# Reading an Antibody Interface on a Bacterial HTH cro/C1-Type Domain-Containing Protein

The target is an HTH cro/C1-type domain-containing protein from Bacteria, and the binder is an antibody Fv with a heavy and a light chain.

Target sequence: MGEMKLGSRIRELREQMGLSQAQLASHAHVSQGYLCQLEREEVKNPSAAILLRLASSLYVDPHELLDAAGYTPVRSVSRKGGNNYEAKVDPDLLKFLADLSQEQQRYILLLLESMEQRLDTLPKR

Starting binder: VH: DVQLQESGPGLVKPSQSLSLTCTVTGYSLTIPVAHNWIRQFPGNKLEWMGYIVTEELLGYNPSLKSRISITRDTSKNQFFLQLNSVTTEDTATYYCAIKRNKTFYWGQGTLVTVSA VL: DIVLTQSPTIMSVSPGEKVTLTCSASSSISSDDLYWYQQKPGSSPKVWIYSASKLESGVPARFSGSGSGTSYSLTISSMEAEDAASYFCLQTYSEPLTFGGGTKLELK

This is the structural model for those sequences.
Amino acid sequence: MGEMKLGSRIRELREQMGLSQAQLASHAHVSQGYLCQLEREEVKNPSAAILLRLASSLYVDPHELLDAAGYTPVRSVSRKGGNNYEAKVDPDLLKFLADLSQEQQRYILLLLESMEQRLDTLPKR
Amino acid sequence: DVQLQESGPGLVKPSQSLSLTCTVTGYSLTIPVAHNWIRQFPGNKLEWMGYIVTEELLGYNPSLKSRISITRDTSKNQFFLQLNSVTTEDTATYYCAIKRNKTFYWGQGTLVTVSA
Amino acid sequence: DIVLTQSPTIMSVSPGEKVTLTCSASSSISSDDLYWYQQKPGSSPKVWIYSASKLESGVPARFSGSGSGTSYSLTISSMEAEDAASYFCLQTYSEPLTFGGGTKLELK
């Protein structure tokens, strides 16, 4: 009732910027047909990656689109004691993240934290 | 209130560059909104020339792509049109405009005549 | 490029008559992306109708818009002197954004 559906929110933000579907789709690297379907609420489970690209092109906090799509953000977790940076991180992942804004990185971390149970089932090696 | 005002030379010689400034009042250019240049030829035909939101999000009419550049200076709250290698066919009234919530807000327009 | 065709270039209408202006697109567009502009001599164009059928604030109720696909129209139920102007359609469905050639509406 007070929450706008994802497609309607994307359309509203695009129109506030004065962009056509073609202009937004081109900048966000999605097809115009997919964006049209998304704005019409015809896409059931749009991927988080597409929503992050759209949020970047719409100059909005990714939380606005992720919430509308049903992704639940994980609250920040306070760290007790110092966690050292000695844990190794995949260098391809570091390069990918370095090209994102700090806000985008923060929301990727929230998404990863919400998926923490699945990560714990993966091999550590 | 939002106001847009075009300024620049009214006369340009063929083969030179046409440079116009749009000065915005009533909002900050840092707000992500498409800022457009549109021109109207003698005989009333209108042509969309291109737009800018940011240096990373802009686009041009393909008919002008090799000659046109649209830029902005957010510290002055201005955006700019440059059209290179003009001919007499570029004589027109030039408008800056924003589109927001399906509405265009237009400046008053400035006539640019291209003549030897 | 989507071509918008408005014909005739000039239309003369008596006061009180119904006026219908047409805009034909070379390929189908969304009605949400079809606009009508009014322009009087010496002034910049003003949005008159947006999304094919929705009146901009301050536009008299005698104006209406309709259409879909490739065929759109603007109607004035009863012509008044202040309605004499040039009317342009605009599509924002695909780049480049394109305008119709306009119809000059004159009072007889």

Every structure and every effect on binding described here is computed by a structure prediction model, not measured. Residues are numbered sequentially along each chain.

## Heavy V33Y

V33 sits in the first CDR (binding loop) of the heavy chain, where it makes only light contact with the target's Q16 and M17. The edit puts a large aromatic ring with a hydroxyl in place of a small greasy side chain. Would the V33Y variant be predicted to bind the target more weakly than the starting design, or more strongly?

More weakly, the model predicts, and by a large margin. It can't place Y33 with confidence, so there are no new contacts to read. A plausible reason is size: tyrosine may simply be too big here. The starting design stays the current lead.

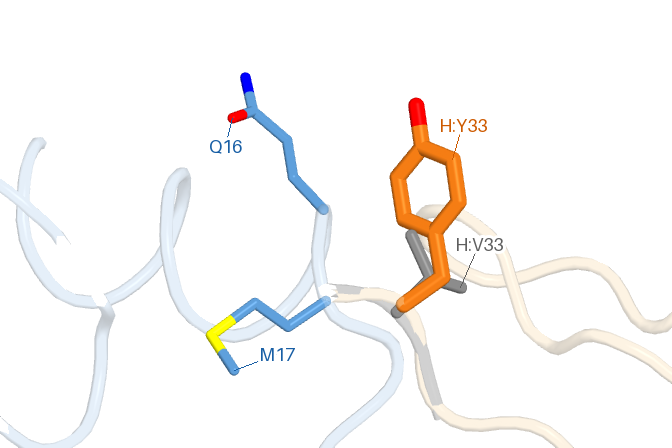
Heavy V33Y beside the target's Q16 and M17, with the old side chain in gray, the new one in orange and the target in blue. In every panel, a dashed line is a polar contact in that particular model; the text goes by what most predictions agree on, which may be fewer bonds.

## Heavy K99S/N101G

Both residues are in the third heavy CDR. K99 lies against the target's G18. N101 packs against Q16, while its backbone hydrogen-bonds with the backbone of E15. Both edits shorten the side chain. After them, does predicted binding to the target go down?

Yes, it goes down in the prediction. S99 still touches G18, and G101 keeps the backbone bond to E15, but the contact with Q16 is gone. Glycine has no side chain to offer, which may be part of the cost, though the two edits can't be separated. The lead is unchanged.

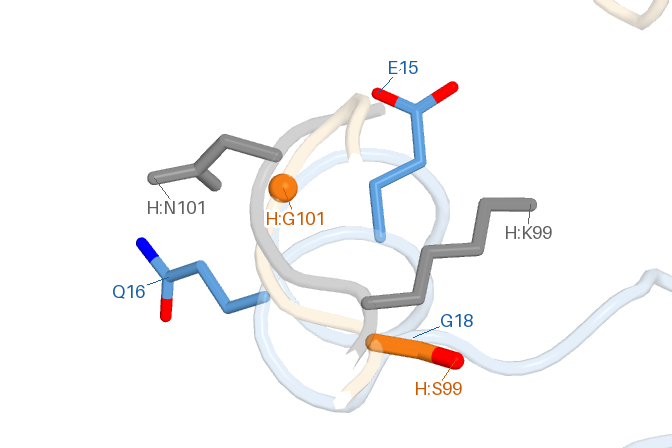
Heavy K99S/N101G near the target's E15, Q16 and G18.

## Heavy A34E/E56N

A34, in the first heavy CDR, pairs backbone to backbone with the target's M17. E56, in the second, uses its backbone to hydrogen-bond to H27. One edit adds a long, charged side chain; the other removes a charge. Does predicted binding survive A34E/E56N intact?

No, it is expected to weaken badly. Neither new residue gets a confident position, so the contacts can't say which edit does the harm. One possibility is that a bulky charge at 34 disturbs the close backbone pairing with M17. The lead stays as it was.

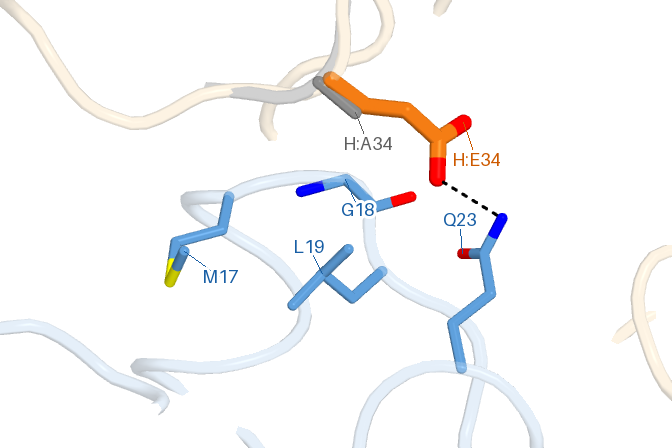
Heavy A34E, with the target's M17, G18, L19 and Q23.

## Heavy Y51N/Light Y93V

Heavy Y51, in the second CDR, rests its side chain on the target's L19 and Q23. Light Y93, in the third CDR, hydrogen-bonds to Q32 through its backbone. Is the version with both edits predicted to be a better binder than the current lead?

No, it's predicted to be a poorer one. N51 gains a hydrogen bond to Q23 but gives up the packing on L19. V93 makes only faint contacts with S20, Q21, A22 and Q32, and the backbone bond is lost. Asparagine has no aromatic ring to cover L19, which likely contributes, but the two edits share the blame. The lead holds.

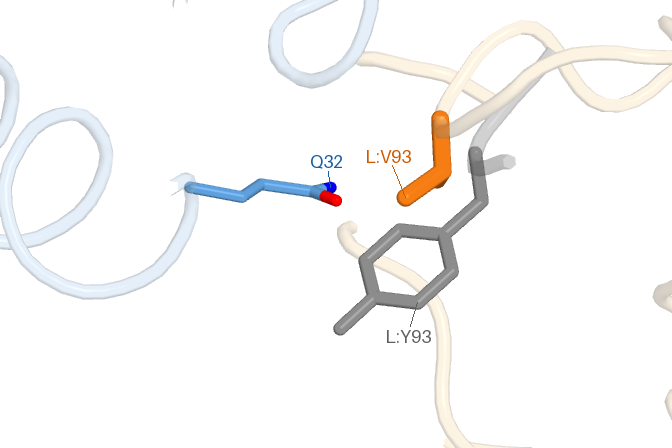
Light Y93V at the target's Q32.

## Heavy Y51R/R100I

Y51 is again the residue on L19 and Q23. R100, in the third heavy CDR, only brushes the target's E15 and Q16. The first edit trades a ring for a flexible positive charge; the second trades a positive charge for a greasy side chain. Would this variant be predicted to bind more weakly than the current lead, or more strongly?

More weakly, the model predicts, and by a lot. Neither replacement is placed confidently, so the contacts don't explain the result. Losing the ring at 51 is a reasonable suspect, as is losing a positive charge near the acidic E15. The lead is still the starting design.

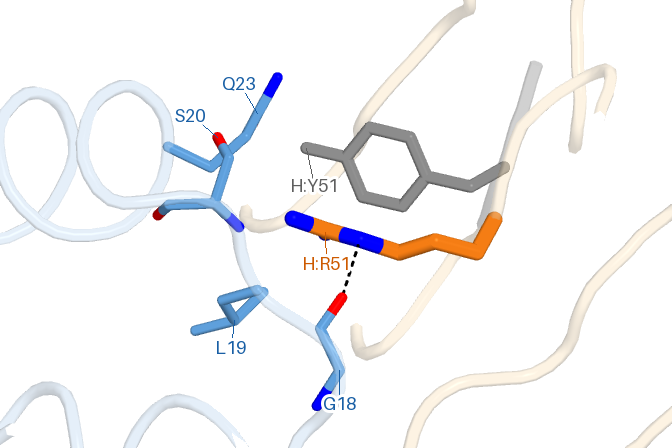
Heavy Y51R, with the target's G18, L19, S20 and Q23.

## Heavy H35K/K99R

H35, in the first heavy CDR, has no steady contact with the target. K99 lies against G18. One edit introduces a lysine; the other swaps one positive side chain for a larger one. After these edits, does predicted binding go down?

No, the prediction is that it goes up. R99 keeps the contact with G18, and heavy A34 now touches G18 too, although N101 loses its packing on Q16. K35 still reaches nothing steadily. The contacts offer no clear reason for the gain, and it belongs to the pair. This step becomes the current lead.

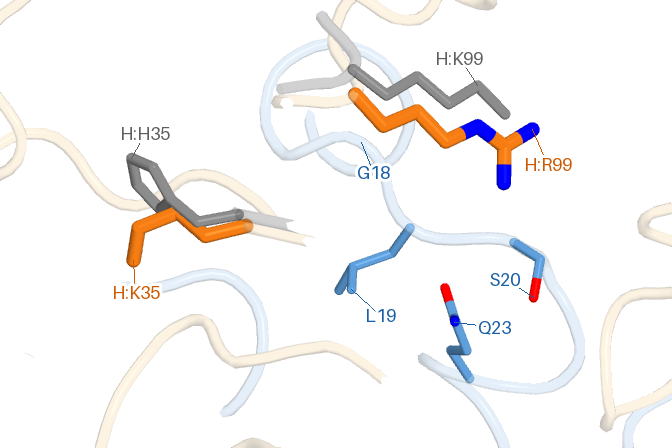
Heavy H35K/K99R, with the target's G18, L19, S20 and Q23.

## Heavy A34S

In the new lead, A34 pairs its backbone with M17 and packs against G18. Serine adds just one hydroxyl. Does predicted binding survive A34S intact?

Yes, intact as far as the model can tell. S34 keeps both the backbone bond to M17 and the contact with G18. The change in size is small, so a level result makes sense. With nothing gained, A34 stays in the lead.

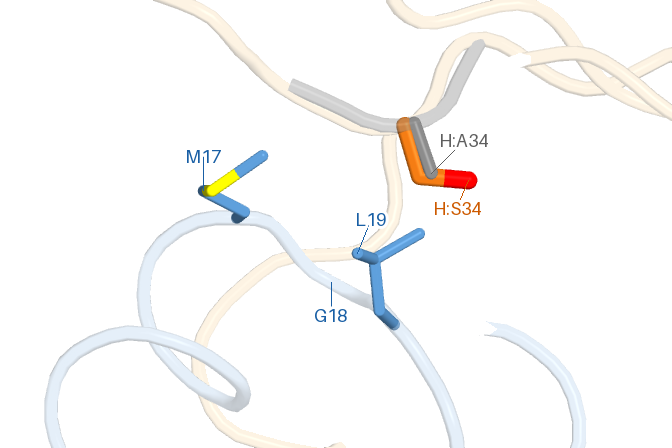
Heavy A34S, with the target's M17, G18 and L19.

## Heavy L57W

L57, in the second heavy CDR, packs against the target's H27. Tryptophan replaces it with a much larger aromatic surface. Is the L57W version predicted to be a better binder than the current lead?

Yes, it's predicted to be the better one. W57 spreads over M17, L19, L24, H27, S57 and Y59, and V33 now packs on M17. There is a price: A34 loses G18, Y51 loses L19, and T54 loses its hydrogen bond to Y59. The broad new contact with a largely greasy patch probably outweighs those losses. As a lone edit, L57W earns the credit, and it is carried forward.

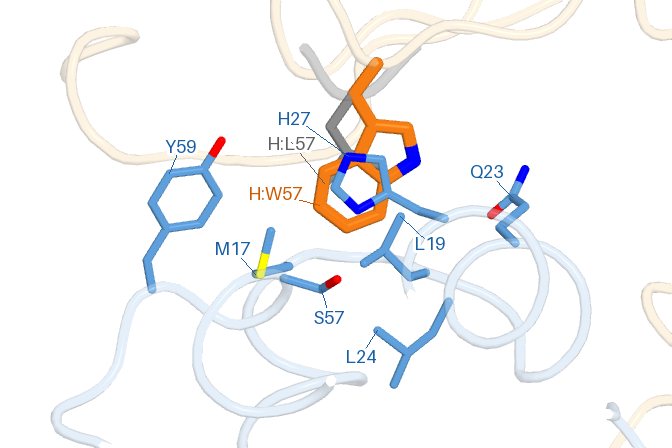
Heavy L57W, with the target's M17, L19, Q23, L24, H27, S57 and Y59.

## Heavy R99I/Light E95S

R99 packs on G18. Light E95, in the third CDR, both hydrogen-bonds to and packs against the target's Q23. Both edits remove a charge. Would this variant be predicted to bind more weakly than the current lead, or more strongly?

Probably neither; the two are predicted to be roughly equal. That is surprising, because I99 only grazes E15, M17 and G18, and S95 only grazes A22. The lost contacts don't explain the level result; perhaps they contribute little, or the two edits offset each other. The lead keeps R99 and E95.

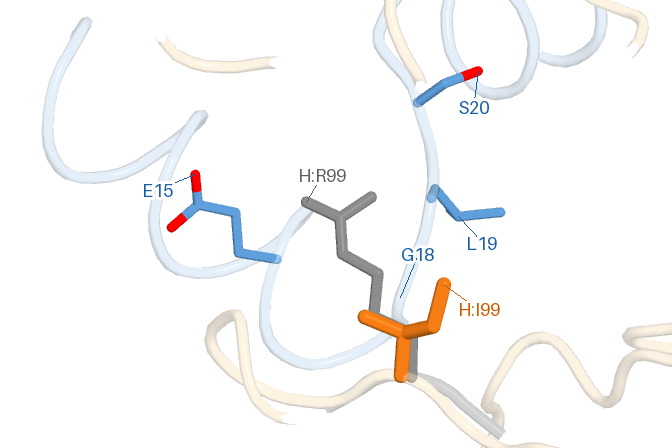
Heavy R99I, with the target's E15, G18, L19 and S20.

## Heavy P32N/E56P

P32, in the first heavy CDR, packs on the target's Y59. E56 makes only a faint contact with H27 in this lead. The edits put a polar side chain at 32 and a rigid proline at 56. After them, does predicted binding to the target go down?

Yes, it is expected to go down. N32 still packs on Y59, while P56 has no steady contact. Proline restricts the backbone, so it may disturb the loop around 56, but the pair doesn't isolate that effect. The lead is unchanged.

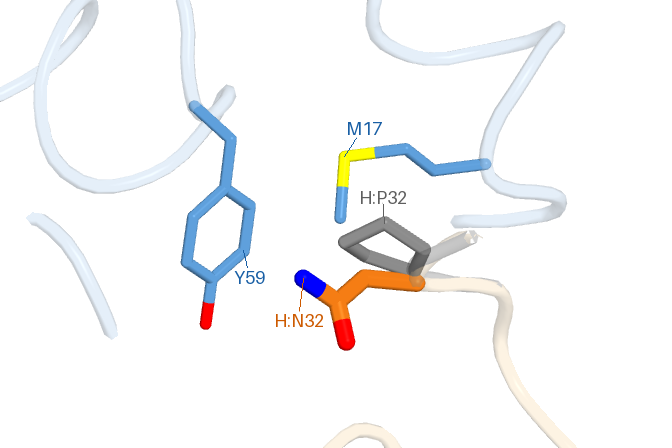
Heavy P32N, with the target's M17 and Y59.

## Heavy A34L

A34 is back to its single main contact, the backbone pairing with M17. Leucine adds greasy bulk. Does predicted binding survive A34L intact?

No, the model expects it to weaken. L34 keeps the backbone bond and even gains packing on G18 and L19, yet W57 loses its contact with L24. Extra contacts here don't bring stronger predicted binding; the added bulk may crowd the neighboring side chains. A34 remains.

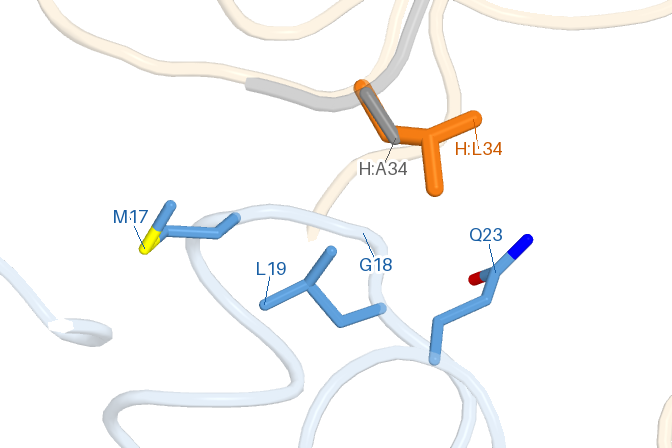
Heavy A34L, with the target's M17, G18, L19 and Q23.

## Heavy P32A/Light E95M

P32 packs on Y59, and light E95 bonds to and packs on Q23. Alanine is smaller than proline; methionine is uncharged and greasy. Is this version predicted to be a better binder than the current lead?

No, they're predicted to be on par. A32 still packs on Y59, and M95 still packs on Q23 but without the hydrogen bond. Elsewhere, W57 loses Y59, N101 loses its backbone bond to E15, and K102 loses its salt bridge with E15. The contacts don't explain why so many losses cost so little. The lead stays.

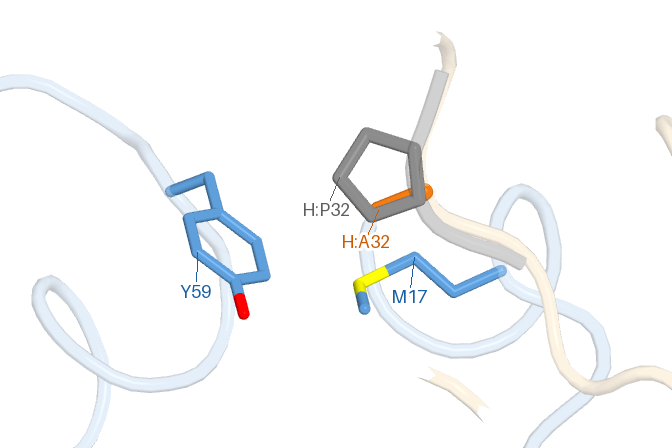
Heavy P32A, with the target's M17 and Y59.

## Heavy W57F/R99N

W57 covers its six-residue patch, and R99 packs on G18. Phenylalanine is a smaller aromatic; asparagine is shorter than arginine and uncharged. Would this variant be predicted to bind more weakly than the current lead, or more strongly?

More strongly, the model predicts. F57 keeps L19, H27, S57 and Y59 while giving up M17 and L24. N99 stays on G18 and adds a backbone-to-backbone hydrogen bond there. T54 regains its bond to Y59, and the E56 backbone bonds to H27 again. The smaller ring may leave room for these neighbors, though the credit belongs to both edits together. This is the new lead.

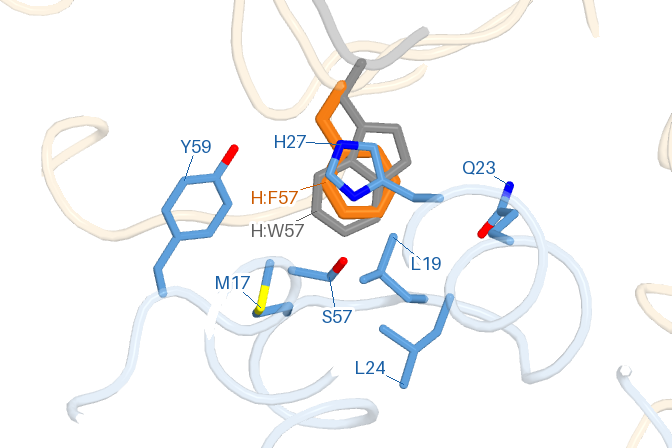
Heavy W57F, with the target's M17, L19, Q23, L24, H27, S57 and Y59.

## Heavy A34S, on the new lead

The same small edit returns in a changed setting, with A34 again paired to M17 through its backbone. After A34S, does predicted binding go down?

No, it is predicted to stay level. S34 keeps the backbone bond and adds packing on G18, while R100 loses its packing on Q16 and N101 its side-chain bond to the Q16 backbone. Gains and losses may roughly cancel. A34 stays.

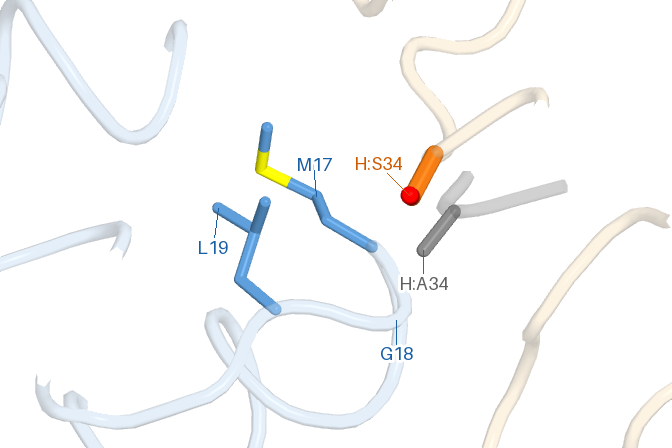
Heavy A34S in the newer lead, with the target's M17, G18 and L19.

## Heavy V33L/F57L

V33 packs on M17, and F57 covers L19, H27, S57 and Y59. Both become leucine: slightly larger at 33, no longer aromatic at 57. Does predicted binding survive intact?

No, it is predicted to weaken greatly. L33 still packs on M17, but L57 keeps only H27 and Y59, and N99 loses its backbone bond to G18. Y51 picks up L19, which isn't enough. Losing the aromatic ring probably matters, though V33L may share the blame. The lead holds.

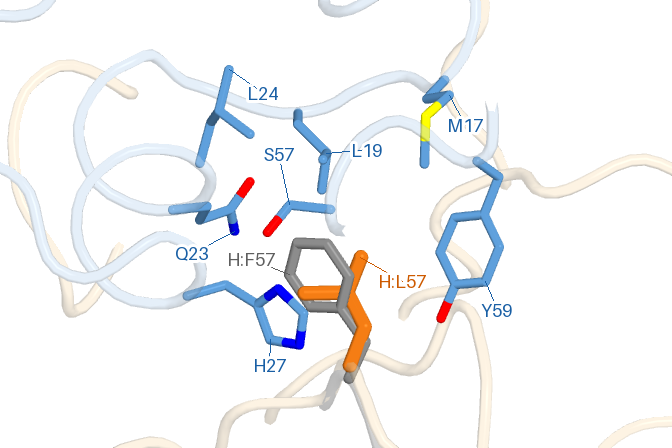
Heavy F57L, with the target's M17, L19, Q23, L24, H27, S57 and Y59.

## Heavy P32K

P32 packs on Y59. Lysine is longer, flexible and positively charged. Is the P32K version predicted to be a better binder than the current lead?

No, the two are predicted to be on par. K32 still packs on Y59, while N101 loses its bond to the Q16 backbone. Keeping the Y59 contact may be what matters most at this position. P32 stays.

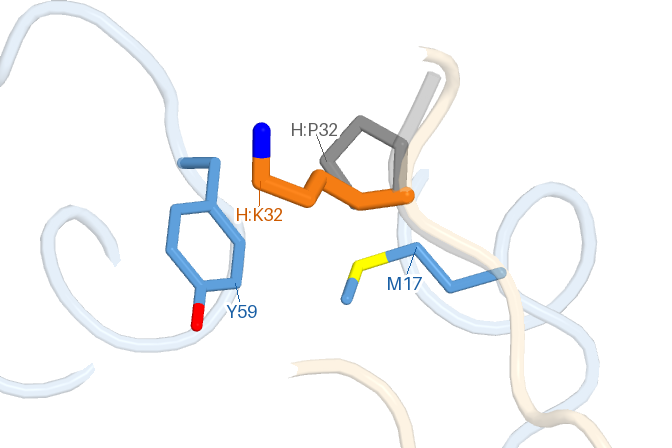
Heavy P32K, with the target's M17 and Y59.

## Heavy A34G/F57L

A34 pairs its backbone with M17, and F57 covers its four-residue patch. The edits remove one side chain entirely and the aromatic ring of the other. Would this variant be predicted to bind more weakly than the current lead, or more strongly?

More weakly, the model predicts, and by a large margin. G34 keeps the backbone bond, but L57 holds only H27; Y51 again gains L19. The lost aromatic contact is a likely contributor, while glycine's flexibility could add to the harm. The lead is unchanged.

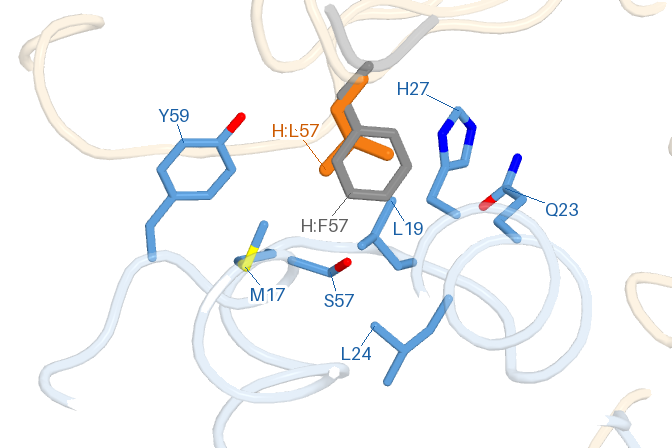
Heavy F57L, with the target's M17, L19, Q23, L24, H27, S57 and Y59.

## The design that comes out ahead

The best design overall is the one from the W57F/R99N step. It differs from the start by heavy H35K, L57F and K99N, and its predicted binding is far stronger.

Final binder: VH: DVQLQESGPGLVKPSQSLSLTCTVTGYSLTIPVAKNWIRQFPGNKLEWMGYIVTEEFLGYNPSLKSRISITRDTSKNQFFLQLNSVTTEDTATYYCAINRNKTFYWGQGTLVTVSA VL: DIVLTQSPTIMSVSPGEKVTLTCSASSSISSDDLYWYQQKPGSSPKVWIYSASKLESGVPARFSGSGSGTSYSLTISSMEAEDAASYFCLQTYSEPLTFGGGTKLELK

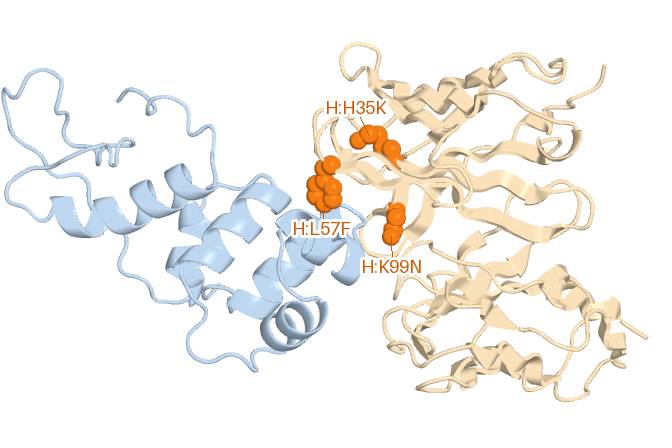
The whole final complex, with the target in pale blue, the binder in pale orange and the side chains that differ from the start as orange spheres.

## What this target wants from a binder

The predictions favor a heavy chain that does most of the work. At 57, they favor an aromatic side chain over L19, H27, S57 and Y59: tryptophan alone improves on leucine, phenylalanine does well alongside N99, and both returns to leucine come with large losses, though never as a lone edit.

At 34, they favor staying small. Alanine and serine are level, leucine is worse, and glutamate and glycine appear only in pairs that fare much worse. At 33, valine is the safe choice, since tyrosine is strongly disfavored. At 51, keeping tyrosine looks wise, although both replacements came with a second edit.

Position 32 is more tolerant: lysine matches proline, and alanine does so within a pair, while asparagine appears only in a pair that fares worse. Position 99 seems to accept several side chains near G18, with asparagine in the best design. In the third heavy CDR, N101 is worth keeping for its contacts with E15 and Q16, though only one paired edit tests it. On the light chain, E95 seems replaceable, judging from two paired edits, while Y93 is less certain.

Above all, the predictions favor avoiding bulk or charge at heavy 34, a large ring at heavy 33, and the loss of the aromatic ring at heavy 57.